Side-chain replacements in a nanobody against a Mesorhizobium RpiR-type protein

The site on this HTH rpiR-type domain-containing protein from Mesorhizobium posed a problem of mixed chemistry. Its helices and loops set leucine and isoleucine side chains among lysines, arginines and small polar residues, so a binder had to cover nonpolar surface while leaving the neighbouring polar groups with water or a partner.

Target sequence: MKDAISATRPAIASSSGTASAACVPPSDLTALKQRLIGNSRALSKVVTRIARFALENPAEIAMSNGRKIANLLAVSPSSVTRFATALGFQNYAELRRFFQREVIKARQARN

Starting nanobody sequence: DVQLVESGGGLVQAGGSLGLSCAASGTIPDVFHSGWYRQAPGKQREMVATSLFETSTHYADSAKGRFTISRDNAKNTVYLQMNSLKPEDTAVYYCNYLAYGDSDKGKDYWGQGTQVTVSS

The two are predicted to dock like this:
Amino acid sequence: MKDAISATRPAIASSSGTASAACVPPSDLTALKQRLIGNSRALSKVVTRIARFALENPAEIAMSNGRKIANLLAVSPSSVTRFATALGFQNYAELRRFFQREVIKARQARN
Amino acid sequence: DVQLVESGGGLVQAGGSLGLSCAASGTIPDVFHSGWYRQAPGKQREMVATSLFETSTHYADSAKGRFTISRDNAKNTVYLQMNSLKPEDTAVYYCNYLAYGDSDKGKDYWGQGTQVTVSS
Repeated sequence: MKDAISATRPAIASSSGTASAACVPPSDLTALKQRLIGNSRALSKVVTRIARFALENPAEIAMSNGRKIANLLAVSPSSVTRFATALGFQNYAELRRFFQREVIKARQARN
Repeated sequence: DVQLVESGGGLVQAGGSLGLSCAASGTIPDVFHSGWYRQAPGKQREMVATSLFETSTHYADSAKGRFTISRDNAKNTVYLQMNSLKPEDTAVYYCNYLAYGDSDKGKDYWGQGTQVTVSS
């Protein structure tokens, strides 16, 4: 029987500090959402605020460098970097390119 | 402390439908995601359907097109409508919330589970 509230300790990322399951970026938006859910217990509140913004405003991510996103959300530039790396991207620029592709795909599918 | 209570499970014939409910005893603030997981005997618990930030949904491949997650925020309740059920859907279904509240670290809320059995 489960106690009322249990802070289930999420699996620590790779114990070695080398490549983890998250080192491969998601291939599409569906995979990105799965990655957010799968990694969710390791994400800080600040990183999830960035995640929410990205899902609600994908075009803004696609158009903006990391410093602009950090200023817009009043978060540190390091938090924007951590958001990208938590999802398996090497850096924010790679995440930005992912969103650029997804925005184009969504626009084409609508037509 | 907030408790989650699932209901709606039971025995159903293949091809049938069931609706699951998960009522929270109070408001859970700053929800990252909420949804449904399942665990069949001898298998790992797996995500079935998730509502992210109340603005986006994600389904496991096995659930797409057959299952629908929805919410009633006034009742603090999340639902899973399951259609076209298959014997492979037999499992204990768990409601889950992951939320921050005042903390920087997420807090898991889990229900006790409700059994769904799909007979062939």

All structures and binding effects here were computed, and none was measured in an experiment. Residues are numbered sequentially along each chain, without an antibody numbering scheme.

In the starting model, the binder's CDR2 lay against the target's helices, while CDR1 and CDR3 met the stretch from target Ser40 to Thr48. Each candidate was made from the best design so far, called the working design, and compared with it. All replacements were in the binder.

Against the starting design, the F53I and D108K candidate lost heavily on predicted affinity. In CDR2, Phe53 had covered target Thr48, Ala51, Arg52 and Leu55, whereas isoleucine reached only the last two. In CDR3, Asp108 had formed a salt bridge with target Arg41, and lysine put a like charge against that residue. The pose shifted, and either the reduced coverage or charge repulsion could have been responsible.

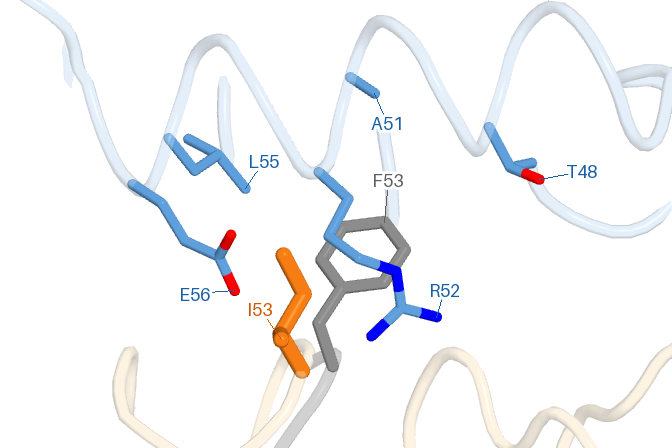
F53I beside target Thr48, Ala51, Arg52 and Leu55, with the old side chain gray, the new one orange and the target's residues blue. Only one of the repeated predictions is pictured each time, with dashes for its possible hydrogen bonds; the description keeps to bonds found in a majority of the models.

Carrying H33Y and H58F, the nanobody was predicted to bind far more weakly than the working design. His33 in CDR1 had hydrogen-bonded to target Ser40, and His58 in CDR2 to target Gln34. Phenylalanine cannot make such a bond, and tyrosine needs more room than histidine, but the candidate could not be placed reliably enough to check either explanation.

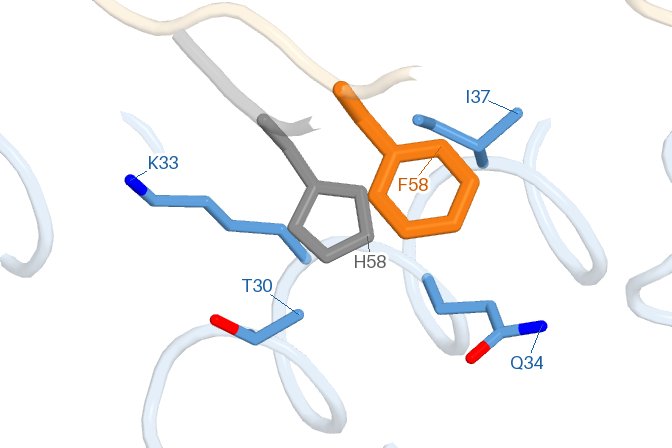
H58F with target Thr30, Lys33, Gln34 and Ile37.

With H58Y and D108S, computed binding came out stronger, and this candidate became the working design. Tyr58 kept the histidine's contacts with target Thr30, Lys33, Gln34 and Ile37, including the hydrogen bond to Gln34. Ser108 gave up the salt bridge and only grazed target Arg41. Elsewhere, binder His33 and Met47 gained contact with target Ile37, and binder Leu52 with target Leu36. Closer packing along this helix may have explained the gain, though neither replacement was tested alone.

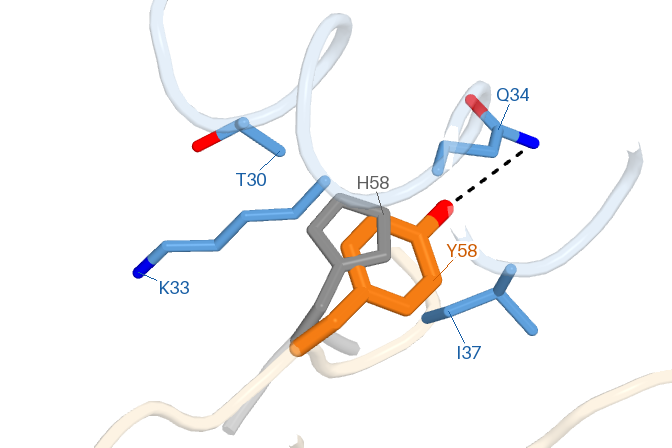
H58Y with target Thr30, Lys33, Gln34 and Ile37.

F32T, L52K and G101D together were predicted to impair binding severely. Phe32 in CDR1 had nestled among target Leu36, Ser40, Leu43 and Thr48, while Leu52 in CDR2 had met target Leu36, Ile37 and Leu55. The backbone of Gly101 in CDR3 had hydrogen-bonded to target Lys45. No dependable pose emerged, but removing a ring and adding a charge seemed ill suited to such a nonpolar patch.

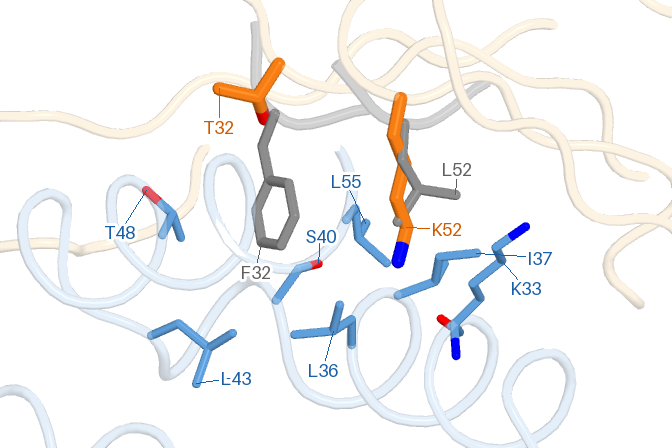
L52K and F32T laid onto the earlier design's pose, among target Leu36, Ile37, Leu43 and Leu55.

Here F53L, L98T and D104Y sharply lowered modelled binding. Leu53 held target Ala51 and Arg52 but let go of Thr48 and Leu55. In CDR3, the shorter Thr98 scarcely reached target Ser40 and Arg41, against which leucine had rested, and Tyr104 lost the backbone hydrogen bond that aspartate had made with target Lys45. The pose moved, and the cost was plausibly spread over several positions.

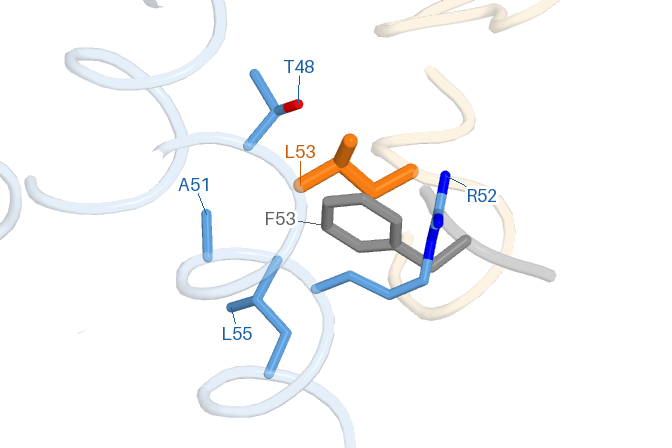
F53L with target Thr48, Ala51, Arg52 and Leu55.

Against the working design, the F32Y and G106Q candidate fell far behind on predicted affinity. Of the phenylalanine's four partners, Tyr32 kept only target Thr48. The binder shifted, and its His33 lost the hydrogen bond to target Ser40. Position 106 in CDR3 was marginal to the interface before and after, so suspicion fell on the added hydroxyl, which may have fitted poorly between the target's leucines.

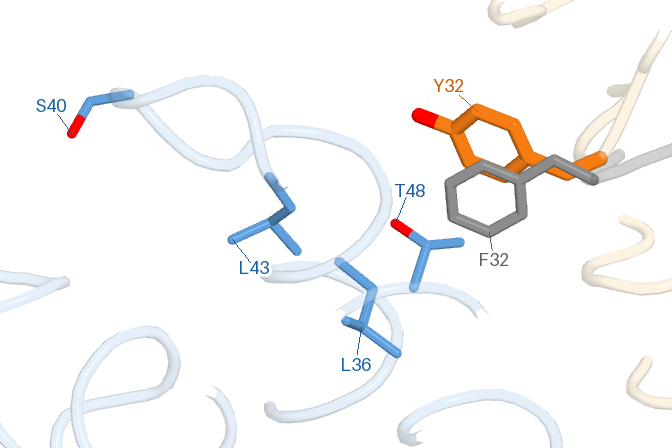
F32Y with target Leu36, Ser40, Leu43 and Thr48.

Carrying F32Y, Y58N and L98V, the nanobody was expected to be a much weaker binder. This time Tyr32 found a hydrogen bond to the backbone of target Leu36, although it lost contact with Leu43. Asn58 only brushed target Thr30 and Gln34, and Val98 largely withdrew from target Ser40 and Arg41. New hydrogen bonding apparently could not repay the lost packing.

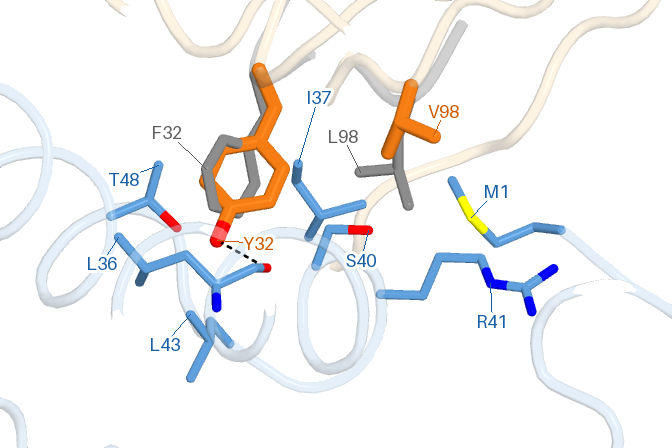
F32Y and L98V with target Leu36, Ser40, Arg41, Leu43 and Thr48.

With L52I and D102G, predicted binding came out stronger, and both replacements were carried forward. Ile52 stayed on target Ile37 and Leu55 and exchanged Leu36 for Lys33, remaining nonpolar while branching differently. In CDR3, Asp102 had had no steady partner, and glycine barely reached target Lys45. Binder Met47 gained contact with target Gln34, but Phe53 lost target Ala51 and Gly101 lost its hydrogen bond. These mixed changes did not clearly explain the improvement.

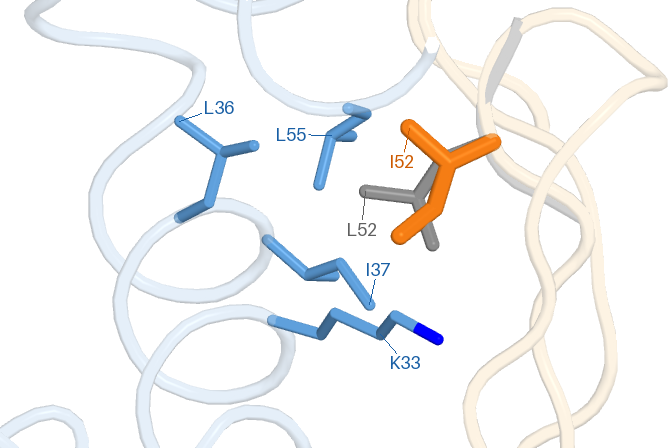
L52I with target Lys33, Leu36, Ile37 and Leu55.

F32G, Y58H and S108F greatly impaired computed binding, and the resulting pose was too uncertain to read. Glycine removed the ring that had sat against target Leu36 and Leu43, histidine restored the starting residue at 58, and phenylalanine added bulk where serine had skimmed target Arg41. The missing Phe32 ring was a likely cause, though not an isolated one.

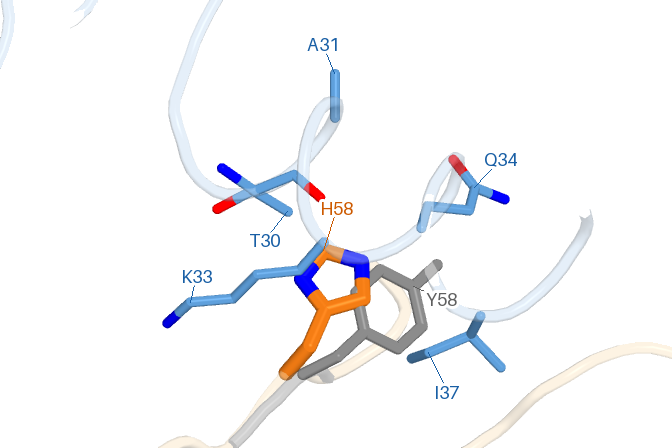
Y58H laid onto the earlier design's pose, beside target Thr30, Lys33, Gln34 and Ile37.

Here Y100F and S108R lowered predicted binding steeply, again without a trustworthy pose. Tyr100 in CDR3 had lain against target Ser44, Lys45 and Thr48 and hydrogen-bonded to the backbone of Leu43. Phenylalanine lacked the hydroxyl for that bond, while Arg108 may have been repelled by target Arg41, as suspected for lysine earlier.

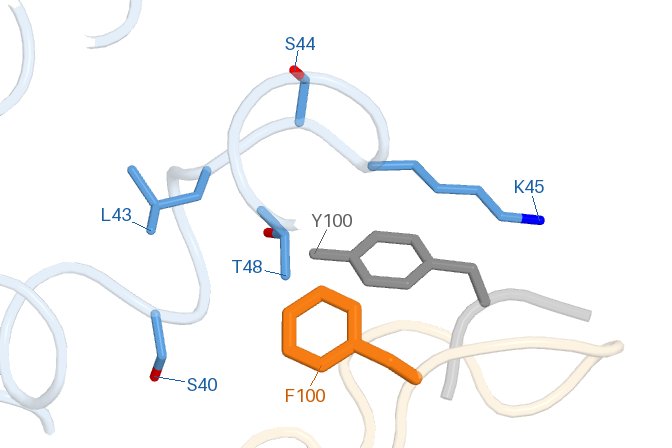
Y100F with target Leu43, Ser44, Lys45 and Thr48.

Against the working design, the S34A, L98Y and K107Y candidate won on predicted affinity and took its place. Leu98 had by then touched only target Ser40, whereas Tyr98 reached Arg41 as well. The pose shifted, and binder Phe53 regained target Ala51. Neither position 34 in CDR1 nor 107 in CDR3 made steady target contact before or after. An aromatic ring is a good neighbour for arginine, which made Tyr98 the simplest explanation, but the other two could have helped by shaping the loops.

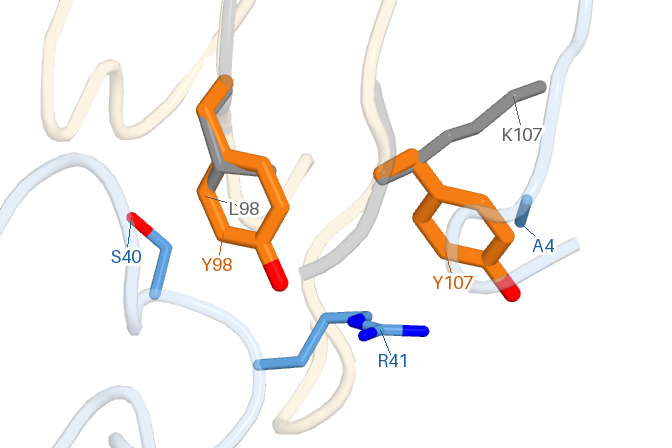
L98Y and K107Y near target Ala4, Ser40 and Arg41, with the old binder laid onto the new pose.

Carrying F32P and F53Y, the binder was predicted to be far weaker and could not be positioned with confidence. The two phenylalanines had together covered target Leu36, Leu43, Thr48, Ala51 and Leu55, among others. Proline removed one aromatic ring and may have distorted CDR1, while tyrosine added a hydroxyl that could have been costly to bury.

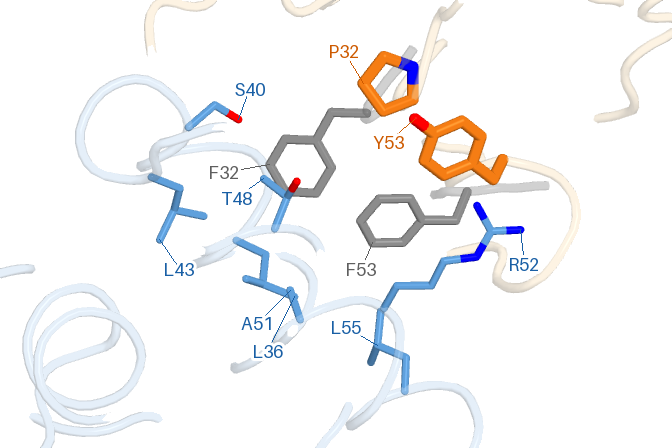
F53Y and F32P laid onto the earlier design's pose, among target Leu36, Leu43, Thr48, Arg52 and Leu55.

Y98R and Y109F were expected to impair binding badly, and no reliable pose was found. Tyr98 had rested on target Ser40 and Arg41, whereas Tyr109 in CDR3 had no lasting contact. Placing a positive charge beside the target's arginine therefore seemed the likelier fault.

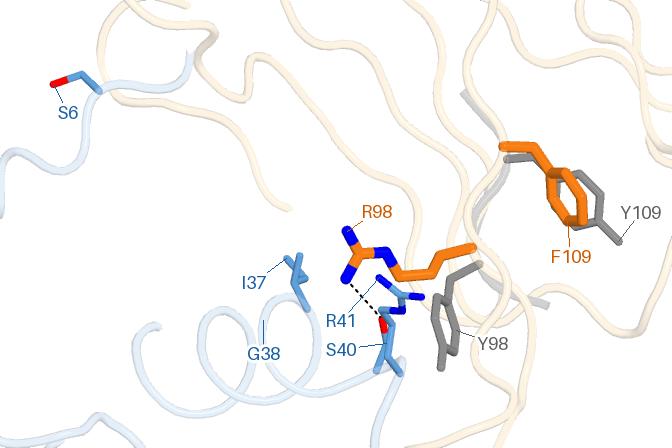
Y98R and Y109F with target Ser6, Ser40 and Arg41.

Here Y98L and Y109K lowered modelled binding, though less drastically. Leucine still touched target Ser40 and Arg41, and Lys109 stayed out of contact. The pose shifted, however, costing binder Asp30 its packing against target Lys45 and binder Ser56 its hydrogen bond to target Lys33. This fitted a preference for tyrosine at 98 without excluding an indirect effect of the lysine.

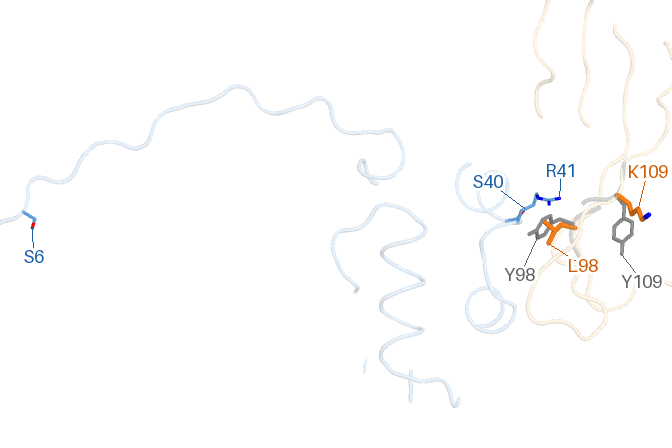
Y98L and Y109K with target Ser6, Ser40 and Arg41.

Against the working design, the D30E and Y58W candidate roughly tied on predicted affinity and was not adopted. Glu30 in CDR1 preserved the salt bridge with target Lys45. Trp58 covered the same four residues as tyrosine, hydrogen-bonding to the backbone of target Thr30 instead of to Gln34. In the shifted pose, binder Tyr98 gained a hydrogen bond and Ser56 lost one. Both replacements appeared to conserve the chemistry that mattered.

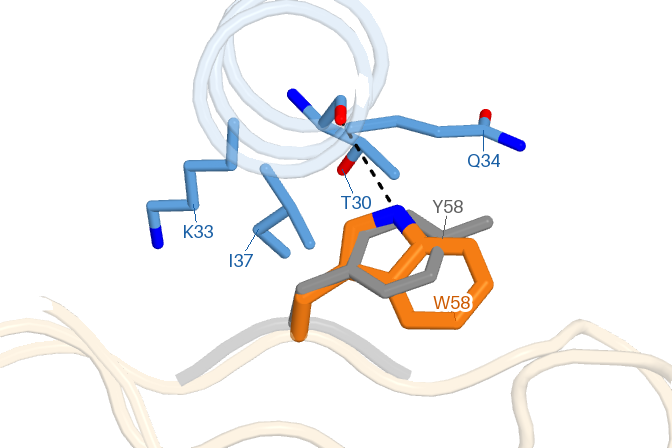
Y58W with target Thr30, Lys33, Gln34 and Ile37.

Carrying F32L and S56G, the nanobody was computed to bind far more weakly. Leu32 kept only target Thr48, losing Leu36, Ser40 and Leu43. In CDR2, Gly56 gave up the serine's hydrogen bond to target Lys33 and its contact with Leu55. As the pose moved, binder Ile52 and Tyr58 also left that lysine. Nonpolar character alone seemed insufficient at 32, although the glycine may have shared the blame.

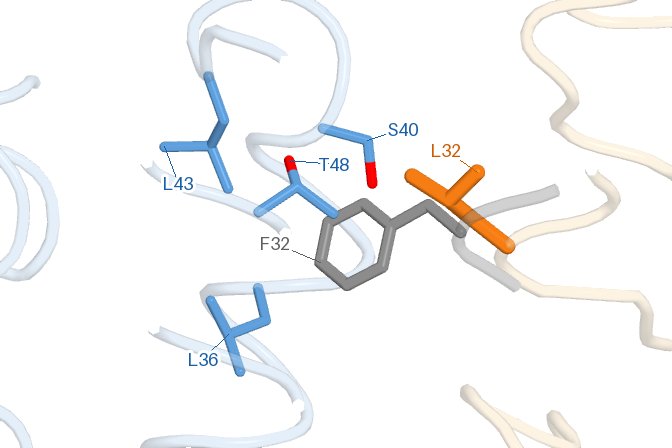
F32L with target Leu36, Ser40, Leu43 and Thr48.

With H33N, Y100W and Y107T, predicted binding came out weaker than for the working design. Asn33 kept the hydrogen bond to target Ser40 but no longer reached Ile37. Trp100 still lay against target Ser44, Lys45 and Thr48 but lacked the bond to the Leu43 backbone, and position 107 remained without a steady partner. The pose shifted. The new residues at 33 and 100 each did only part of their predecessor's job, which may have accounted for the decline.

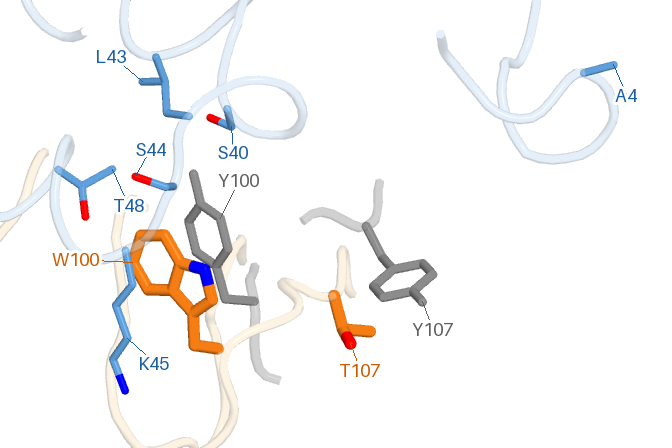
Y100W and Y107T with target Ala4, Leu43, Ser44, Lys45 and Thr48.

The best design overall thus carried S34A, L52I, H58Y, L98Y, D102G, K107Y and D108S, and was predicted to bind far better than the starting nanobody.

Final sequence: DVQLVESGGGLVQAGGSLGLSCAASGTIPDVFHAGWYRQAPGKQREMVATSIFETSTYYADSAKGRFTISRDNAKNTVYLQMNSLKPEDTAVYYCNYYAYGGSDKGYSYWGQGTQVTVSS

Its interface was modelled with confidence. Besides the central contacts, binder Glu54 formed a salt bridge with target Arg52, binder Thr55 hydrogen-bonded to target Glu56, and binder Ser108 touched target Asp3. The framework residues Arg45, Tyr94 and Trp110 gathered around target Pro10.

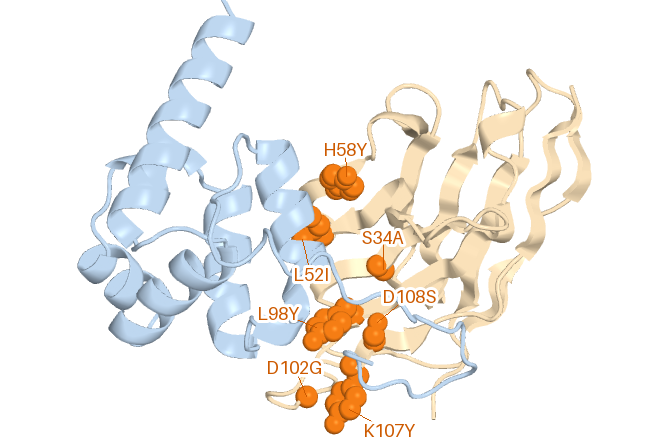
The whole final complex, with the target pale blue, the binder pale orange and the side chains that differ from the start as orange spheres.

Because replacements always came in groups, the preferences at single positions remained inferences. The predictions favored a nonpolar core, with phenylalanine at 32 against target Leu36 and Leu43, phenylalanine at 53 spanning target Thr48 to Leu55, and isoleucine at 52 on target Ile37. Around it they favored rings that could both pack and hydrogen-bond: histidine at 33 for target Ser40, tyrosine or tryptophan at 58 along the helix bearing target Gln34, and tyrosine at 100 for the backbone of target Leu43. Tyrosine at 98 suited target Arg41, and either acidic residue at 30 paired with target Lys45, whereas the salt bridge from 108 was dispensable. The predictions went against candidates that shrank or hydroxylated either phenylalanine, put a charge at 52, used short side chains at 58 or 98, removed the hydroxyl at 56 or 100, or brought a positive charge near target Arg41.